Student: The target is a thioesterase: MTASSAPETAQHSPDPRATSPGLDYIRERGLGALADRMGIEVVEFERDRAVATMPVEGNTQPVMLLHGGAYVVLGETLGSMHANFVAPEGHVAVGIDINATHTGSATSGVVTGVCTPIKLGRSITVHEIVVSDDQGRRCSTVRITNFYKRVG

The starting minibinder is: SESEAEAQAAFQAWLQALVEYDDAPNDEELEQATVDAYDDLLDKLTTVAQLQALENLVEMMDENHDDKSEFYKNLLDKVRDALEEAQQ

Backbone model:
């Protein structure tokens, strides 16, 4: 009786041992070389929410703060992967706009990006990714818009 | 620069309107609002490079939507006309 229980009980857990269609999708596809080099790890991936982490070390700008562009890569990774996860059969999601507002700095540890679909339209998706430091302080808000492109 | 900021703002306004219209394709007021925002965007694009970038984007949209609507084709025609004028 799969319909009688709460939605998949991954519980939005960061447990790396959790299984779900979204986490299986991520494991099968991978994040790509750039995200991998930056140490991005997806820890939750559901239709209504995705979460990933990224270390500050190795991703800093010249005065040792997490690079402003790194927030954007984390946001792009989550938003683009999620748009492709929910894309209709025969389509892929292509990014047509991304923007970010940086309101805090991260100097060490790990940042966490929480991705929420804002609009899942017929041809266009909008996602918001809030990136916070390891004390929960918001450092960046990223927004990405994707368009569904037919494959073939 | 100030003109680049104006163009970016117009692009964001058009994109926001397009997102609303995409989810309500039978809404004639949203359709018209999206076209109006696109026309405002075209008025703010002052270089061939800007117009070419928009043409590429709208061409991709026109080639890849499943609807029989001429909405994207009409946007494509508009930017192609603007591009032609800018290249004279």
């Amino acid at each position: 009786m799969t319909a009688s229980s709460a939605p998949e009980t991954a519980q939005h857990s960061p447990d790396p041992r959790a299984t779900s269609p979204g986490l299986d999708y991520i494991r099968e596809r991978g994040l790509g070389a750039l995200a991998d080099r930056m140490g991005i790890e997806v820890v939750e991936f559901e239709r209504d929410r995705a979460v990933a982490t990224m270390p500050v070390e190795g991703n800093t700008q010249p005065v040792m703060l997490l690079h402003g562009g790194a927030y954007v890569v984390l946001g792009e990774t989550l938003g683009s992967m999620h748009a492709n996860f929910v894309a209709p059969e025969g389509h892929v999601a292509v990014g047509i706009d991304i923007n970010a507002t940086h309101t805090g700095s991260a100097t060490s540890g790990v940042v966490t990006g929480v991705c929420t679909p804002i609009k899942l339209g017929r041809s266009i998706t909008v996602h918001e990714i809030v990136v916070s430091d390891d004390q929960g302080r918001r450092c960046s808000t990223v927004r990405i818009t994707n368009f569904y492109k037919r494959v073939g | 620069s100030e003109s680049e900021a104006e163009a970016q703002a117009a692009f964001q306004a058009w994109l926001q309107a397009l997102v609303e219209y995409d989810d309500a394709p039978n809404d004639e007021e949203l359709e018209q609002a999206t076209v109006d925002a696109y026309d405002d965007l075209l008025d703010k694009l002052t270089t061939v490079a800007q117009l070419q970038a928009l043409e590429n984007l709208v061409e991709m949209m026109d080639e890849n939507h499943d609807d029989k609507s001429e909405f994207y084709k009409n946007l494509l025609d508009k930017v192609r006309d603007a591009l032609e004028e800018a290249q004279q």

Tutor: All structures and binding effects here are computed predictions, plausible but not measured.

Student: The first trial is Q12L, in binder helix 1, where Q12 hydrogen-bonds to target D97. Would this variant be a stronger or a weaker candidate for binding?

Tutor: Weaker, the predictions suggest. Leucine only grazes target D97, and binder F11 stops packing against that aspartate. The likely cost is losing a polar partner for the carboxylate. The starting design remains the parent sequence.

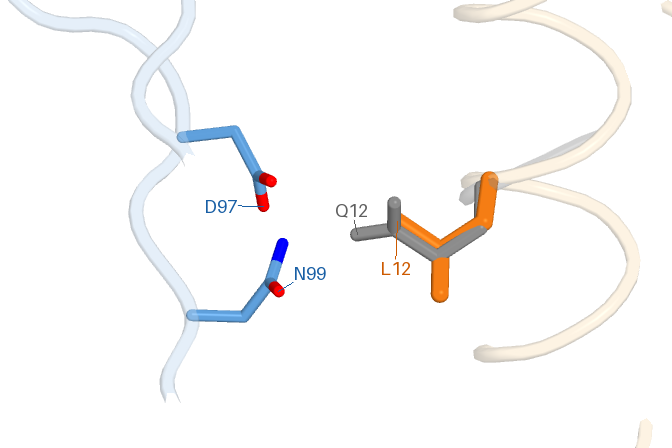
Q12L beside target D97 and N99, with the old side chain gray, the new one orange and target residues blue. These views use one predicted model apiece and draw its polar contacts as dashes; the text goes by what most predictions agree on, which may be fewer bonds.

Student: In helix 3, binder N64 rests against target K149 and hydrogen-bonds with R150. Does binding rise after N64S?

Tutor: Yes, predicted binding rises. Serine keeps the contact with target K149 and a bond to the R150 backbone, while adding contact with F147 and a bond from its own backbone to H91. Binder M60 and H65 gain contacts too, so a smaller side chain may let this region settle closer. N64S joins the parent sequence.

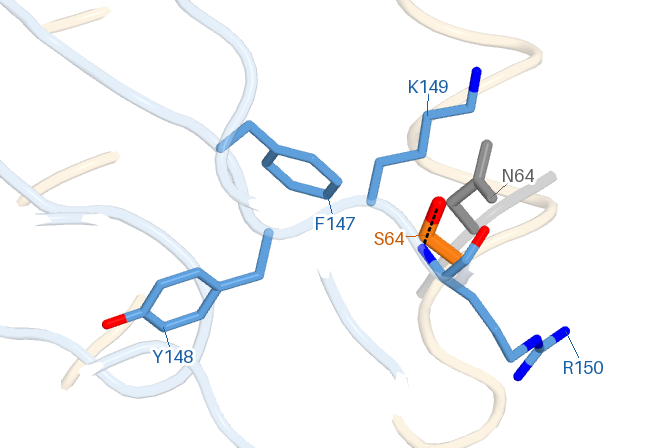
N64S beside target F147, Y148, K149 and R150.

Student: Binder D23 forms a salt bridge with target K119 and bonds to the R122 backbone, while binder E63's backbone bonds to target R150. Is it true that D23T+E63L would leave binding unaffected?

Tutor: No, binding is predicted to drop. Leucine preserves the backbone bond, but threonine merely touches target K119, losing both polar interactions. That may be the cost, even with binder E20 taking over the salt bridge, though the mutations aren't separated.

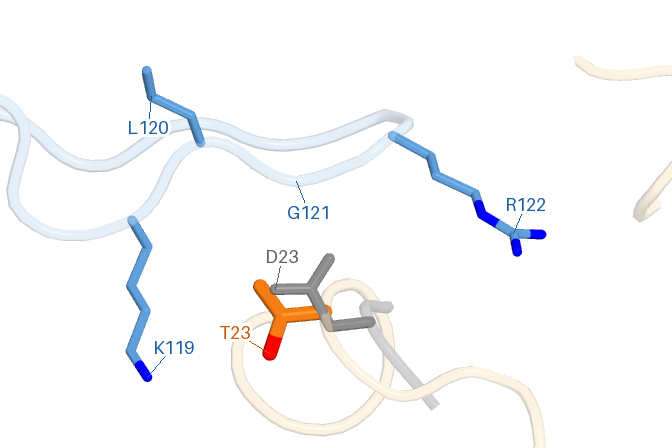
D23T beside target K119, G121 and R122.

Student: Binder D22 hydrogen-bonds to the backbone of target R122, S123 and I124, and binder Q12 to target D97. Would Q12L+D22N make a stronger or a weaker candidate?

Tutor: Much weaker, by prediction. Asparagine keeps only a bond to the target S123 side chain, and leucine again skims target D97. Q12L alone did less harm in the starting design, so D22N probably adds damage. A carboxylate can accept bonds from several backbone NH groups, which an amide does less well.

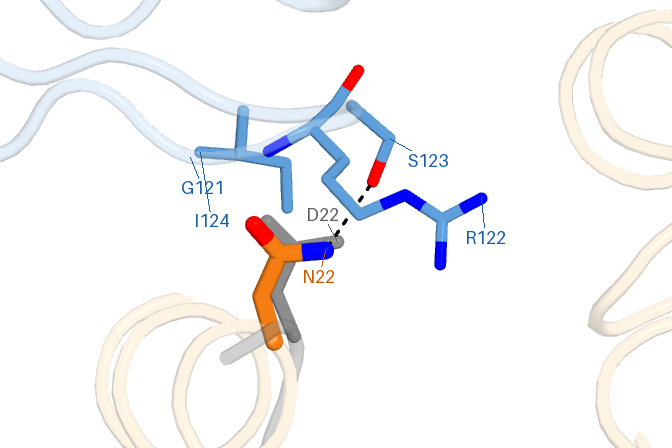
D22N beside target R122, S123 and I124.

Student: In helix 3, binder M61 lies against target F147, and binder E63 has its backbone bond to target R150. Does binding rise after M61L+E63H?

Tutor: No, modelled binding falls sharply. Leucine still meets target F147, but histidine loses the backbone bond, and binder S64 and H65 lose contact with that ring. Either mutation might unsettle the end of the helix.

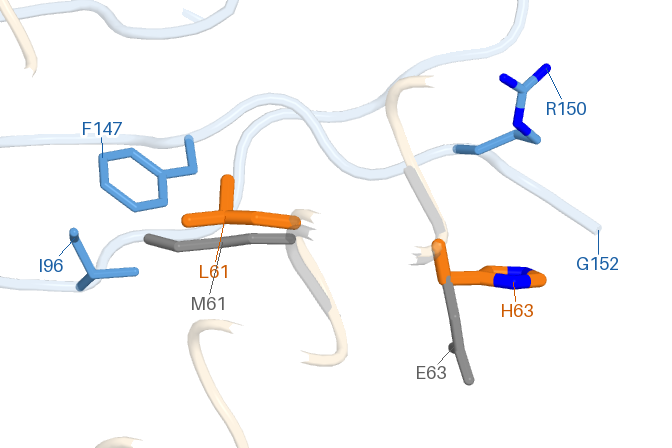
M61L+E63H beside target I96, F147, R150 and G152.

Student: Binder D22 grips the target backbone from R122 to I124, while binder D67, in a loop, has no lasting contact. Would D22E+D67E leave binding unaffected?

Tutor: No, a large drop is predicted. Binder E22 only brushes that stretch, and E67 finds no steady partner. Both charges are preserved, so the extra length at position 22 is the likelier culprit, carrying the carboxylate out of register with the backbone.

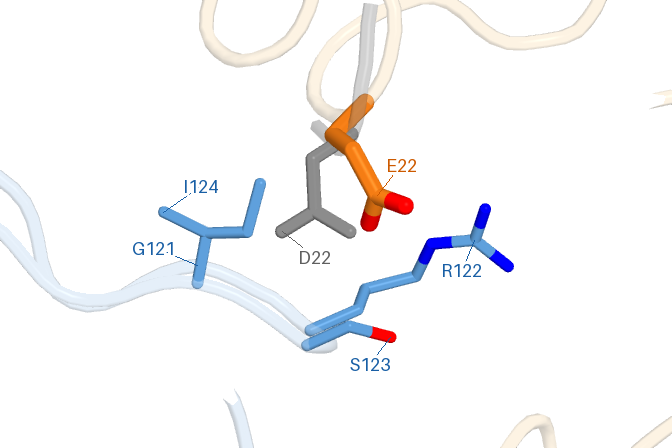
D22E beside target R122, S123 and I124.

Student: M61Q alone replaces the methionine against target F147. Is that a stronger or a weaker candidate?

Tutor: Far weaker, in the predictions. Glutamine still reaches target F147, but binder D22 loses its bond to the target I124 backbone, and binder D22 and P25 stop packing against target R122. Methionine's flexible, nonpolar chain may seat the binder in a way a polar amide cannot.

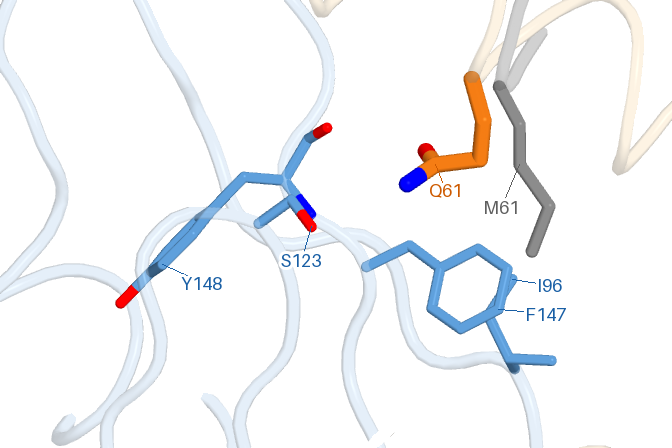
M61Q beside target I96, S123, F147 and Y148.

Student: Binder S64 bonds to target H91 and R150. Binder H65 touches target S123 and F147 and bonds to the Y148 backbone. Does binding rise after S64H+H65A?

Tutor: No, it is expected to fall. The new histidine retains only contact with target K149, and alanine hardly reaches F147 or R150. The lost hydrogen bonds probably matter, though neither mutation can be blamed alone.

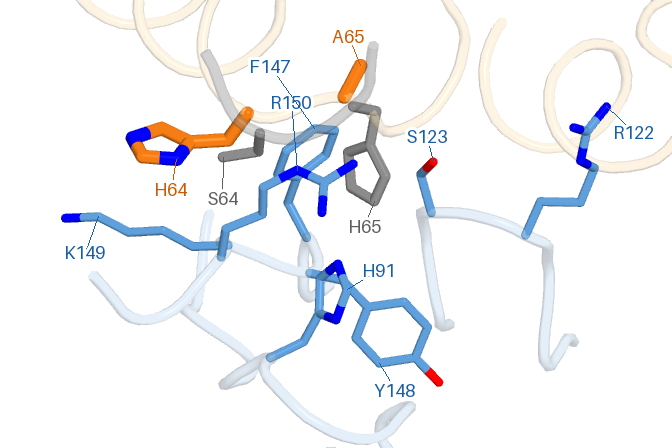
S64H+H65A beside target H91, S123 and F147 through R150.

Student: In helix 1, binder V19 sits against target K119 and V126, and binder D23 engages target K119 and the R122 backbone. Is it true that V19D+D23E would leave binding unaffected?

Tutor: No, predicted binding drops steeply. Both new acids form salt bridges with target K119, but the V126 contact and the R122 backbone bond vanish. Extra charge pairing apparently cannot replace nonpolar packing and a well-placed hydrogen bond.

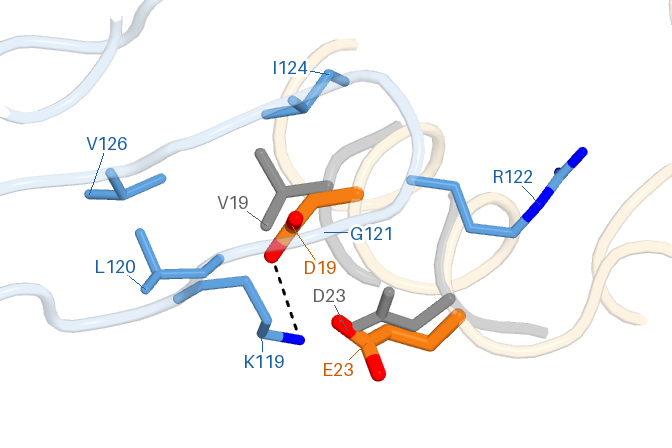
V19D+D23E beside target K119, R122, I124 and V126.

Student: Binder F11 now only skims target I96 and D97, while binder H65 contacts target S123, F147 and Y148. Would F11Y+H65D be a stronger or a weaker candidate?

Tutor: Stronger, it seems from the predictions. Tyrosine bonds to the target I96 backbone, presumably through its added hydroxyl, and aspartate trades histidine's contacts for a hydrogen bond to target S123. Binder Y72 now meets target F147, and binder S64 shifts its packing from that ring to target R150. Either new bond could contribute, and both mutations enter the parent sequence.

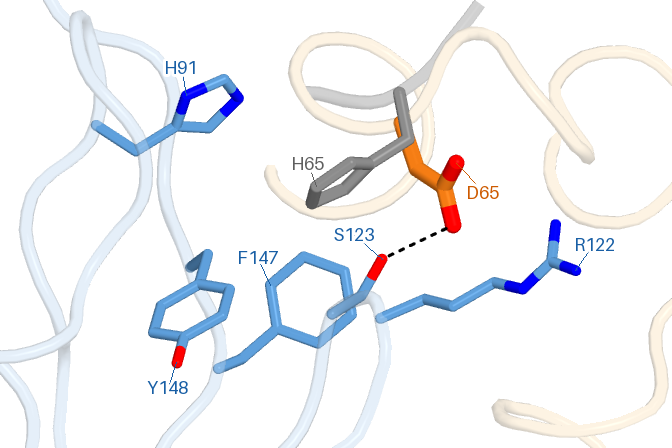
H65D beside target R122, S123, F147 and Y148.

Student: Binder D66 forms a salt bridge with target R150, and binder Y72, in helix 4, leans on target F147. Does binding rise after D66E+Y72E?

Tutor: No, computed binding falls a long way. Binder E66 keeps the salt bridge, but E72 has no steady contact, and E63 loses its backbone bond to target R150. Removing an aromatic partner for target F147 is a plausible cause, though the longer acid at 66 may also disturb the loop.

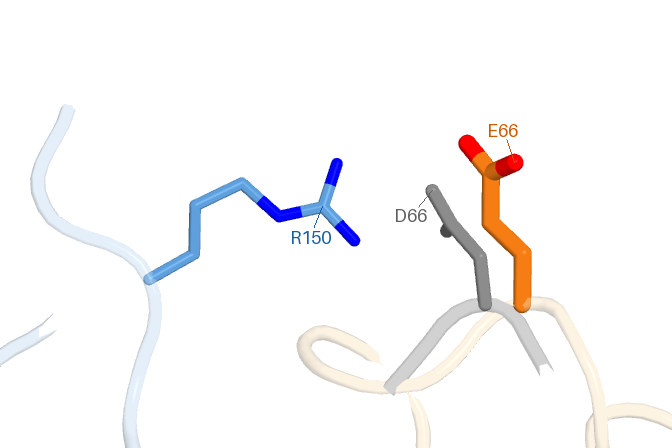
D66E beside target R150.

Student: Binder D40, in helix 2, and S69, in helix 4, make no stable target contact. Is it true that D40N+S69A would leave binding unaffected?

Tutor: Yes, predicted binding is essentially unaffected. Neither replacement engages the target, which probably explains it. The parent sequence stays as it is.

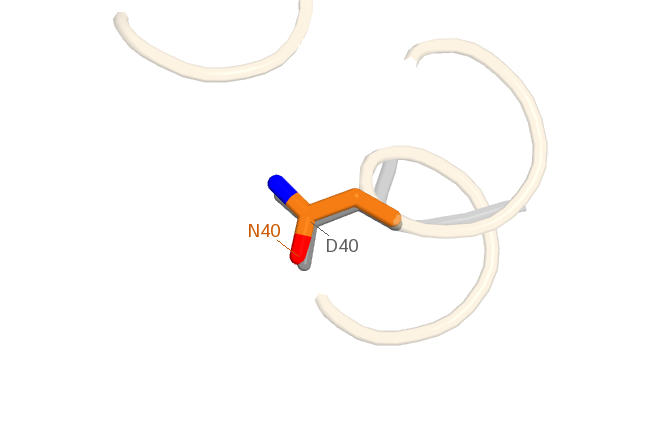
D40N, with no target residue close enough to draw.

Student: Binder M61 contacts target F147, and binder D65 bonds to target S123. Would M61H+D65Q be a stronger or a weaker candidate?

Tutor: Much weaker, as modelled. Both new residues bond to target S123, and histidine also touches I124 and F147. Yet binder D23 and D67 lose their polar links to target R122, and binder S64 loses a bond to target R150. The trial doesn't isolate a cause, but every replacement of binder M61 so far accompanies a large loss, suggesting that methionine's shape matters.

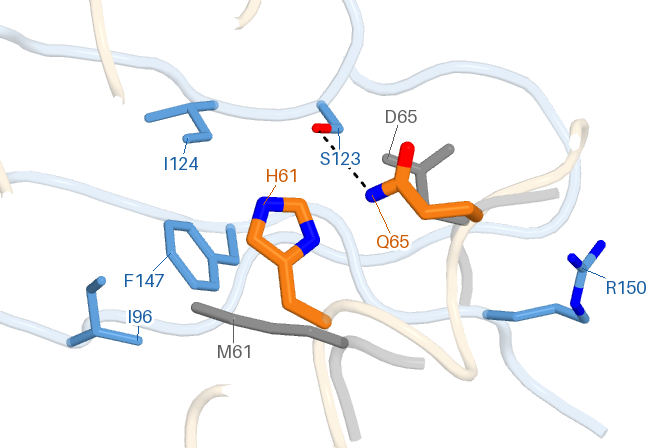
M61H+D65Q beside target S123, I124, F147 and R150.

Student: Binder Q8 just brushes target D97, and binder E84, in helix 4, has no regular partner on the target. Does binding rise after Q8R+E84A?

Tutor: No, it stays about flat in the predictions. Neither new residue makes a steady contact, so arginine's charge apparently goes unused despite the nearby target aspartate. Neither mutation is kept.

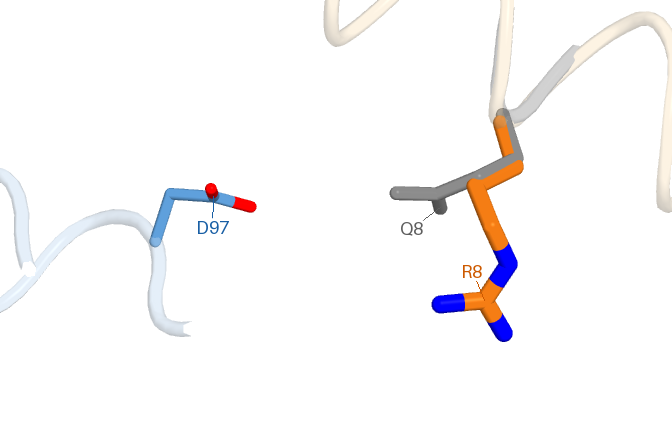
Q8R near target D97.

Student: Binder A24, in the loop after helix 1, has no persistent target contact. Would A24D leave binding unaffected?

Tutor: Yes, essentially no change is predicted. Aspartate finds no partner either, so added negative charge seems to offer little here. It isn't carried forward.

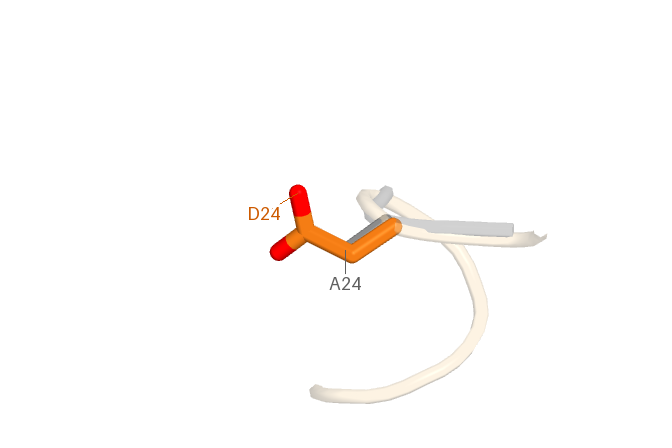
A24D, with no target residue close enough to draw.

Student: Binder D23 currently rests against target K119 and bonds to the R122 backbone. Would D23L be a stronger or a weaker candidate?

Tutor: Weaker, by prediction. Leucine touches target K119 and G121, and binder E20 pairs with that lysine, but the R122 backbone bond is gone. Threonine and glutamate at this position lose it too, which suggests that this bond is what favors aspartate.

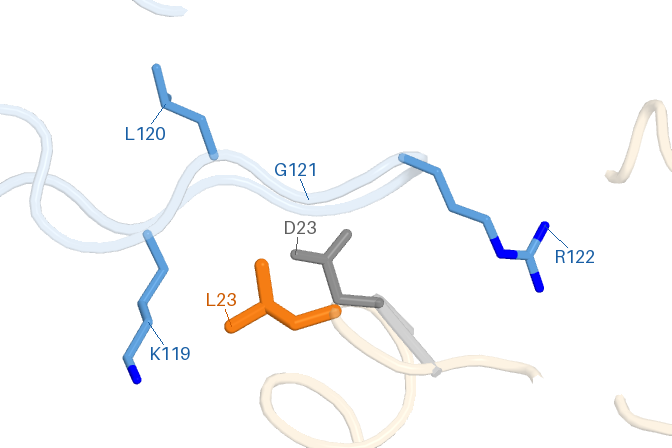
D23L beside target K119, G121 and R122.

Student: Which design comes out best overall?

Tutor: The one carrying F11Y+N64S+H65D. It is predicted to bind far better than the start, with a confidently modelled interface: SESEAEAQAAYQAWLQALVEYDDAPNDEELEQATVDAYDDLLDKLTTVAQLQALENLVEMMDESDDDKSEFYKNLLDKVRDALEEAQQ

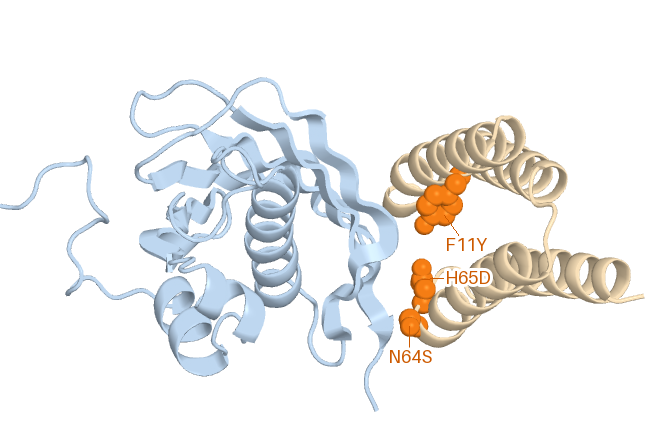
The final complex, with the target pale blue, the binder pale orange and the side chains changed by F11Y+N64S+H65D as orange spheres.

Student: What does this target want from a binder?

Tutor: The predictions favor short acids around the target's R122–S123 loop. Binder D22 and D23 bond to its backbone, while binder D65 meets target S123 and binder D67 pairs with target R122. They also favor a small polar serine at binder position 64, by target K149 and R150, with binder D66 pairing with that arginine. Binder Q12 supplies a hydrogen bond to target D97, and binder Y11 one to target I96, although Y11 and D65 are supported only as a pair.

For nonpolar packing, they favor binder M61 against target F147 and, on evidence from paired mutations, binder Y72 on the same ring and binder V19 on target V126.

They argue against lengthening or neutralizing the acids at binder positions 22 and 23, replacing M61, putting leucine at 12, or placing acids at 19 and 72. The mutations tried outside the steady contacts make little predicted difference.